The starting design was a 119-residue nanobody directed at a BACON domain-containing protein from Bacteroidota. Both chains are numbered sequentially, without an antibody numbering scheme. All structures and binding effects described here were computed, not measured.

Target: MKPARLIPLLIIILLASCNNDPNYVLYTNVVIPIDERIVPETGQVGTPVTIHAEASEDNGCWSNINFRFDQKDDREYELWAAADFESTGVCPAVIVSADTTVSFTPTRTGDHVITVWMSSMYYERDTIIVTEAPDAR

Starting design: EVQLVESGGGLVQPGGSLRLSCAASGRTSGILETGWFRQAPGQEREFVALIRRKSSSTDYSDSAKGRFTISRDNAKNTVYLQMNSLKPEDTGVYFCAAYVFSGGGSFYWGQGTQVTVSS

A model of the two together, with the target as the first chain:
């Protein structure tokens, strides 16, 4: 199992150039952990497969939690989360959370592998066993 | 920037224990995760354990589960890896790594500490 060096390097645009507050920071698209996911164990060619994912952070300086679901190869997918952090030095003590549903429709049988980034350093893989759909006539 | 210094490696017999330390310095407030990786000669570096700043949640490789414990002392900016029930296959150089969100997300690595498990 390889560390998270395969996470795409997003160009992070720091928009703090117009802010004179020495405590102000803004970081966008910071990779954050996926906390939970629900990945089906099986699927069928031609039928959408739905994956549920959740992510959170522990203070109110975080926002815009978003999820990326990318197909990397014919039967290989990646799922990861990111968020923005904006602070003037004091962060409200609240949980910020989001969830999503992503989907794909398999076109081939066999093992479909979802790489889920549980952090910037660590991933887990879920396998969806895809079979041919029964004759629906 | 963040600097990481590992310590605590050494020679130990099978079944023995070691505690590794990873002392962080510099802009440590931006660290989101700290982890341990190891590399045996001729092998690729492999994940061992991590601890997240959020809730101090942890993850372990299959080979580490049940034998190794990662923990953090925030007052000392230090992360520990307690390694119990050591086996010869645990031999390698152990590296500390930190993911830091300031500056757009960066990984920092220590120089490593040698662990040798042999009779």
């Amino acid at each position: 199992m390889k560390p998270a060096r395969l996470i795409p390097l997003l160009i992070i645009i720091l928009l703090a150039s117009c802010n004179n507050d020495p405590n102000y920071v803004l970081y966008t698209n910071v990779v954050i952990p996926i906390d939970e996911r629900i990945v089906p164990e099986t699927g069928q060619v031609g039928t959408p497969v739905t994956i549920h994912a959740e992510a959170s952070e522990d203070n109110g300086c975080w926002s815009n939690i978003n999820f990326r679901f990318d197909q990397k190869d014919d039967r290989e997918y990646e799922l990861w989360a990111a968020a923005d952090f904006e602070s003037t030095g004091v962060c409200p003590a609240v949980i910020v959370s989001a969830d999503t549903t992503v989907s794909f429709t398999p076109t081939r049988t066999g093992d479909h592998v979802i790489t889920v980034w549980m952090s910037s350093m660590y991933y887990e893989r879920d396998t969806i066993i895809v079979t041919e759909a029964p004759d629906a006539r | 920037e963040v600097q990481l210094v590992e310590s605590g490696g050494g020679l130990v017999q099978p079944g023995g224990s070691l505690r590794l330390s990873c002392a962080a310095s510099g802009r440590t407030s931006g660290i989101l995760e700290t982890g341990w990786f190891r590399q045996a000669p001729g092998q690729e570096r492999e994940f061992v354990a991590l601890i997240r700043r959020k809730s101090s949640s942890t993850d372990y490789s299959d080979s580490a589960k049940g034998r190794f414990t990662i923990s953090r002392d925030n007052a000392k900016n230090t992360v520990y890896l307690q390694m119990n029930s050591l086996k010869p296959e645990d031999t390698g150089v152990y590296f500390c790594a930190a993911y830091v969100f300031s500056g757009g997300g960066s990984f920092y690595w220590g120089q490593g500490t040698q662990v040798t498990v042999s009779s």

The nanobody sat against the target's M118–Y122 loop. Binder E33 hydrogen-bonded to S119 and S120, while F37, F47, L50 and F107 packed around target M121 and Y122. In CDR3, Y99 hydrogen-bonded to the backbone of target V31, and F101 rested on Y27, V30 and F85. In CDR2, K54 formed a salt bridge with target D35.

With F101K/F107Y, the complex was predicted to be much less stable. Both phenylalanines had made nonpolar contacts, F101 with target Y27, V30 and F85, and F107 with S120 and M121. The candidate had no reliable pose. A charge on the first patch or a hydroxyl beside the methionine could have been responsible.

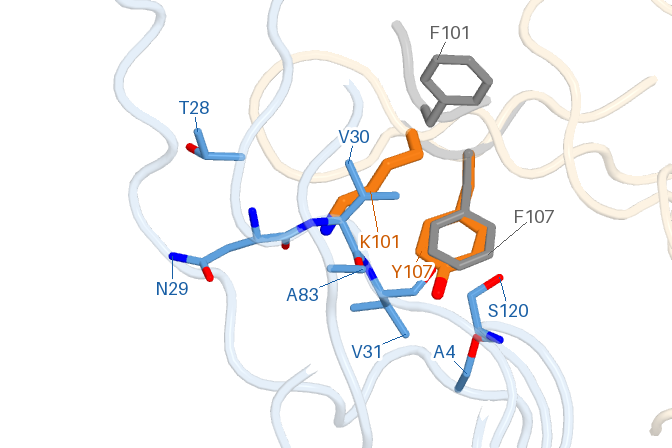
F101K/F107Y overlaid on the earlier pose near target T28, V30, V31 and S120, with old side chains gray, new ones orange and target residues blue. The close-ups each come from a single predicted structure, whose polar contacts are dashed; some don't hold up in repeat predictions, and the text doesn't count them.

E33Q seemed, in the model, to hurt binding badly. The glutamate had hydrogen-bonded to target S119 and S120, including the S120 backbone, and no convincing complex formed without it. Glutamine is similar in size but neutral, with one acceptor oxygen exchanged for a donor, which suggests that this loop needed the carboxylate.

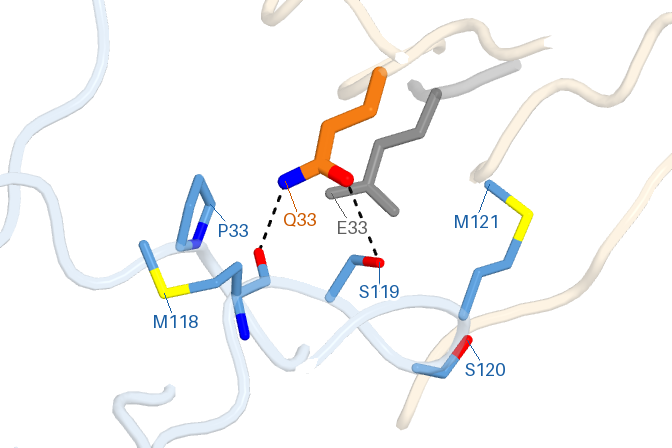
E33Q beside target S119, S120 and M121.

Binding was evaluated for T34K/Y99F, which greatly weakened it in the prediction. Binder T34 had only grazed target M121, while Y99 had contacted V31 and S120. No settled pose emerged. A long, charged lysine may have been hard to accommodate, but its effect could not be separated from that of removing the tyrosine hydroxyl.

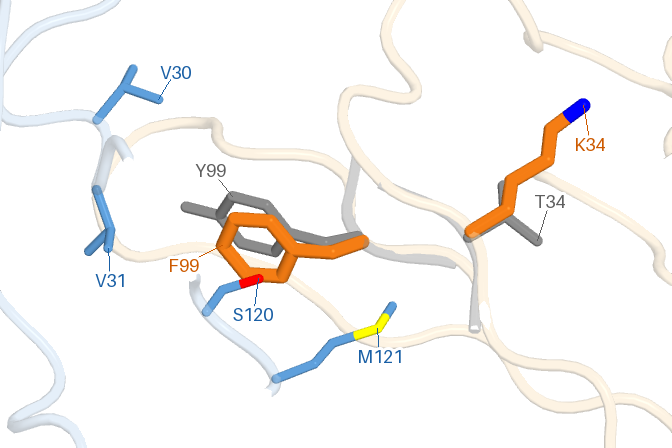
T34K/Y99F overlaid on the earlier pose near target V31, S120 and M121.

Once the binder acquired F101N, the complex was expected to be more stable, and this candidate became the running best. Asparagine gave up the ring's packing on target Y27, V30 and F85 and hydrogen-bonded to the T28 backbone. The pose shifted: binder L32 met Y27 while S102 left it, and K54 traded contacts with target S56 and E57 for backbone hydrogen bonds to N59 and W62. The smaller side chain may have let the whole nanobody settle differently.

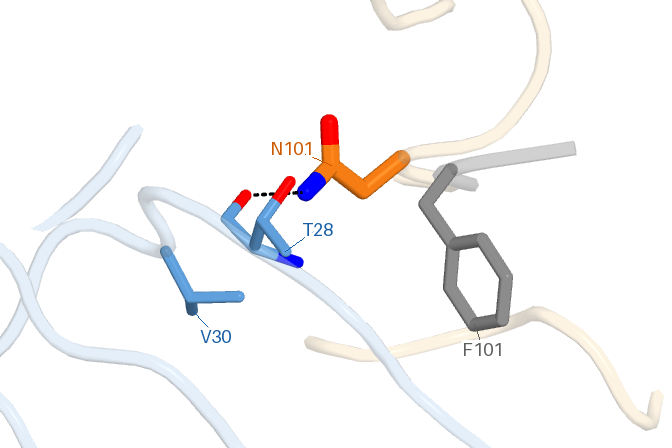
F101N near target T28 and V30, with the old binder overlaid on the new pose.

G35L/Y99N appeared far less favorable for modelled binding than the running best. Binder G35 had lain at the edge of target M121, and Y99 now packed only on S120. The candidate could not be placed with confidence. Leucine may have crowded a spot where glycine needed no room, or asparagine may have offered too little packing surface.

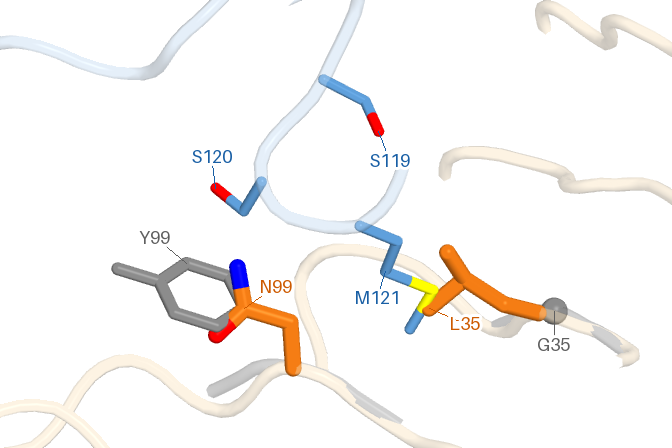
G35L/Y99N overlaid on the earlier pose near target S119, S120 and M121.

Evaluation of R52T/Y99M pointed to a large loss of predicted binding. Binder R52 had packed on target P33 and hydrogen-bonded to the M118 backbone, a reach that threonine probably could not match. Methionine also removed the ring that lay on target S120. With no dependable pose, the cause remained open.

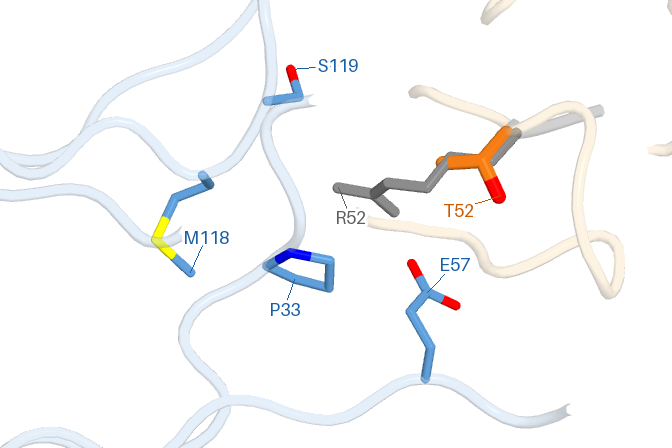
R52T overlaid on the earlier pose near target P33, E57 and M118.

Given T34D/L50K, the computed complex was far less stable. Binder L50 had packed on target S119 and M121, with T34 just brushing the methionine. No clear pose was found, plausibly because both replacements put charges near a side chain that prefers nonpolar neighbors.

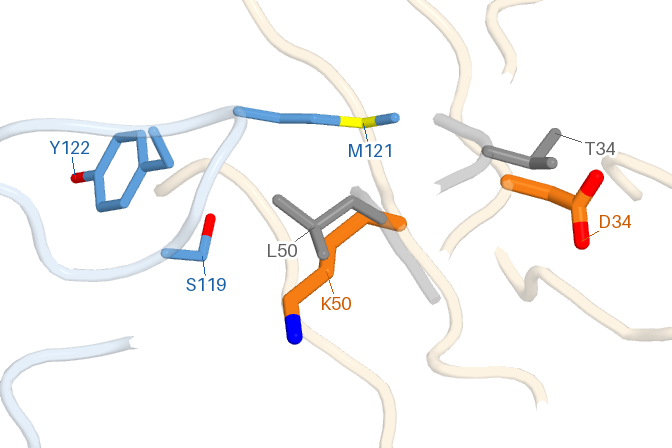
T34D/L50K near target S119, M121 and Y122.

L50R/S56R seemed to damage predicted binding severely, leaving the pose uncertain. Again a positive charge replaced the leucine against target M121. Binder S56 had also hydrogen-bonded to target D58. Arginine can pair with aspartate in principle, but it was probably too long to reproduce the serine's close contact.

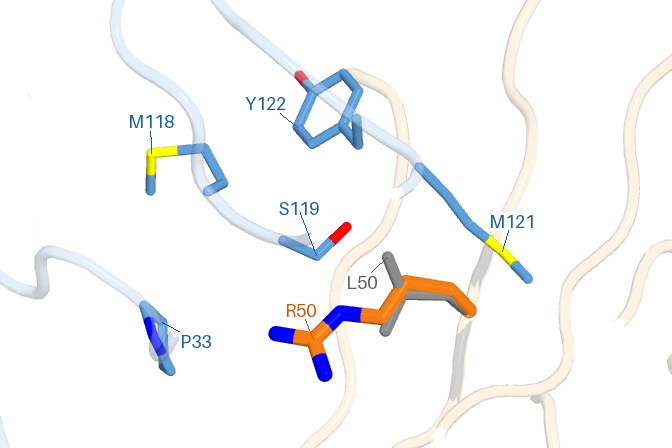
L50R overlaid on the earlier pose near target S119, M121 and Y122.

Binding was computed for Y99F/F107I, which helped it greatly, and the pair entered the running best. F99 kept the packing on target S120 and extended it to M121, while I107 left S120 and touched only M121. Binder A97 also closed on the methionine, and E33 gained hydrogen bonds to S119 and the M121 backbone. The slimmer side chains apparently let the loop nestle closer, though neither was tested alone. Y99F had also appeared in the unfavorable T34K/Y99F, so its partner or the earlier pose likely mattered there.

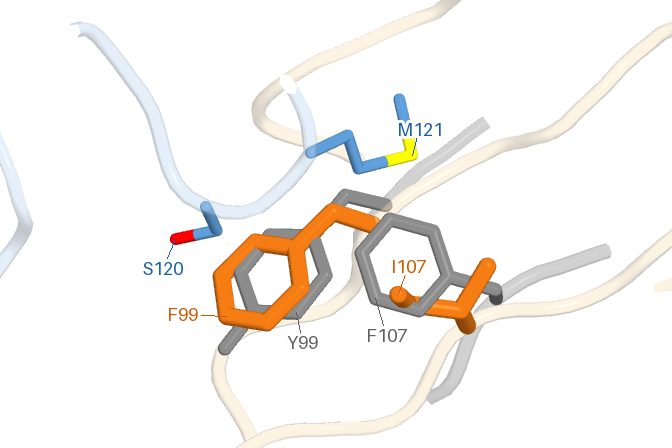
Y99F/F107I against target S120 and M121.

With E33T added, the complex was predicted to lose much of its stability. The glutamate now held target S119 and S120 along with the backbones of S120 and M121. Threonine, short and neutral, yielded no credible pose. Together with E33Q, this suggested that the charge mattered, and possibly the reach as well.

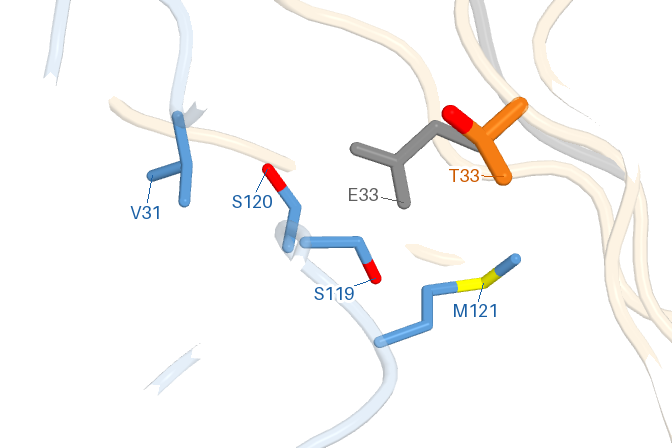
E33T overlaid on the earlier pose near target S119, S120 and M121.

A97D looked very harmful to modelled binding. The alanine's methyl group had packed on target M121, and with aspartate the nanobody found no consistent placement. Burying a carboxylate there would probably strip away its water without supplying a polar partner.

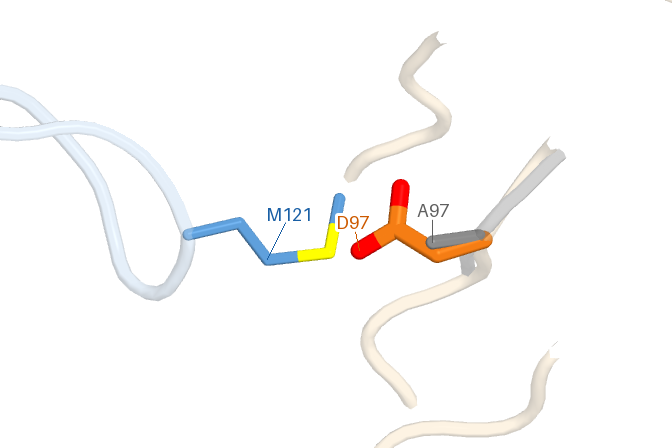
A97D overlaid on the earlier pose beside target M121.

When L32F/A98L was evaluated, predicted binding fell sharply. Binder L32 had fitted against target Y27 and V30, while A98 had hardly reached M121. Both replacements stayed hydrophobic but added bulk, so crowding was a reasonable explanation, although no trustworthy pose was available to show it.

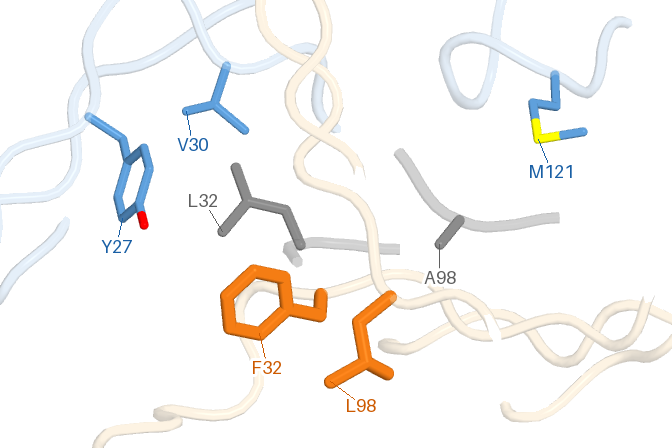
L32F/A98L near target Y27, V30 and M121.

On acquiring S29D/K54Y, the binder was expected to form a more stable complex, and both replacements joined the running best. D29 kept the serine's backbone hydrogen bond to target Y27. Y54 retained the lysine's backbone bonds to N59 and W62 and its packing on F85, and added packing on Y27. A ring suits this aromatic patch and may explain the gain, but a contribution from D29 could not be excluded.

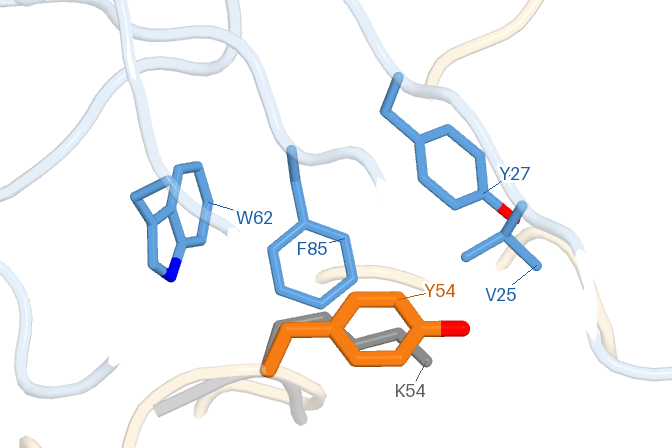
K54Y among target V25, Y27, W62 and F85.

T34Y/S55Y seemed to hurt binding greatly in the calculation. Y55 exchanged the serine's hydrogen bond to target E57 for packing on Y27, W62 and F85, while Y34 stayed marginal to M121. The pose shifted, and binder R52 gained a bond to the V31 backbone. However, L32 lost target V30, and E33 lost its packing on S119 and a hydrogen bond to S120. The new aromatic contacts apparently did not make up for loosening the glutamate's hold.

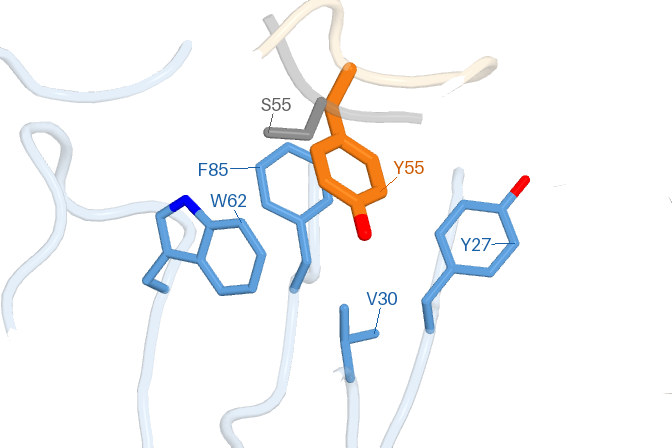
S55Y near target Y27, W62 and F85, with the old binder overlaid on the new pose.

Binding was assessed for L32S/D59L, which weakened it in the prediction. Serine made no lasting contact where leucine had packed on target Y27 and V30. L59 kept the aspartate's contact with Y122 and added M118, while binder R52 swapped its bond to the M118 backbone for a salt bridge with E57. The losses at 32 and 52 may have outweighed these additions.

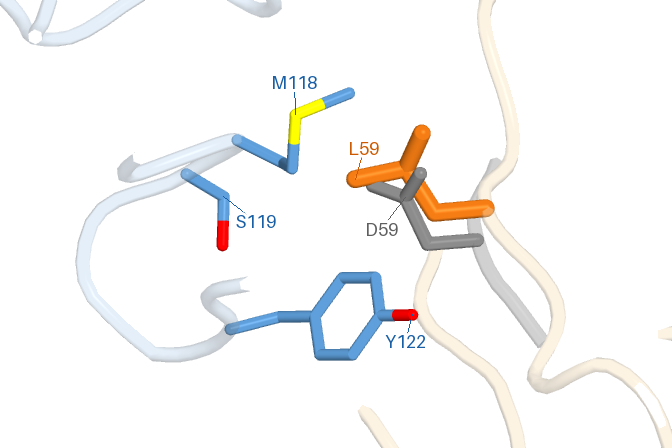
D59L near target M118, S119 and Y122.

The best design overall carried S29D/K54Y/Y99F/F101N/F107I. It was predicted to bind far better than the starting design, with a confidently modelled interface.

Final design: EVQLVESGGGLVQPGGSLRLSCAASGRTDGILETGWFRQAPGQEREFVALIRRYSSSTDYSDSAKGRFTISRDNAKNTVYLQMNSLKPEDTGVYFCAAFVNSGGGSIYWGQGTQVTVSS

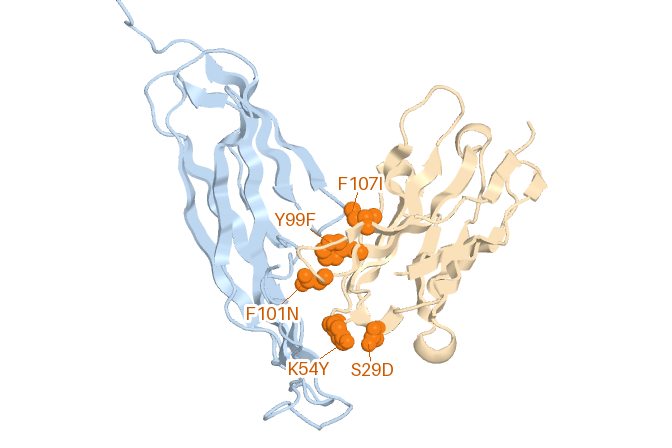
The whole final complex, with the target pale blue, the binder pale orange and the side chains that differ from the start as orange spheres.

For this target, the predictions favored a binder that gripped the S119–M121 loop with glutamate at 33 and surrounded M121 with the nonpolar L50, A97, F99 and I107. They also favored leucine at 32 against target Y27 and V30, and tyrosine at 54 against Y27 and F85. Asparagine was preferred to phenylalanine at 101, although its bond to T28 was not among the final contacts. The binder's long R52 reaching the M118 backbone, and its small S55 and S56 bonding to target E57 and D58, completed the preferred arrangement. The predictions argued against replacing E33, placing charges beside M121, or adding bulk that could displace the nanobody from that loop, with the caution that many of these lessons came from paired replacements.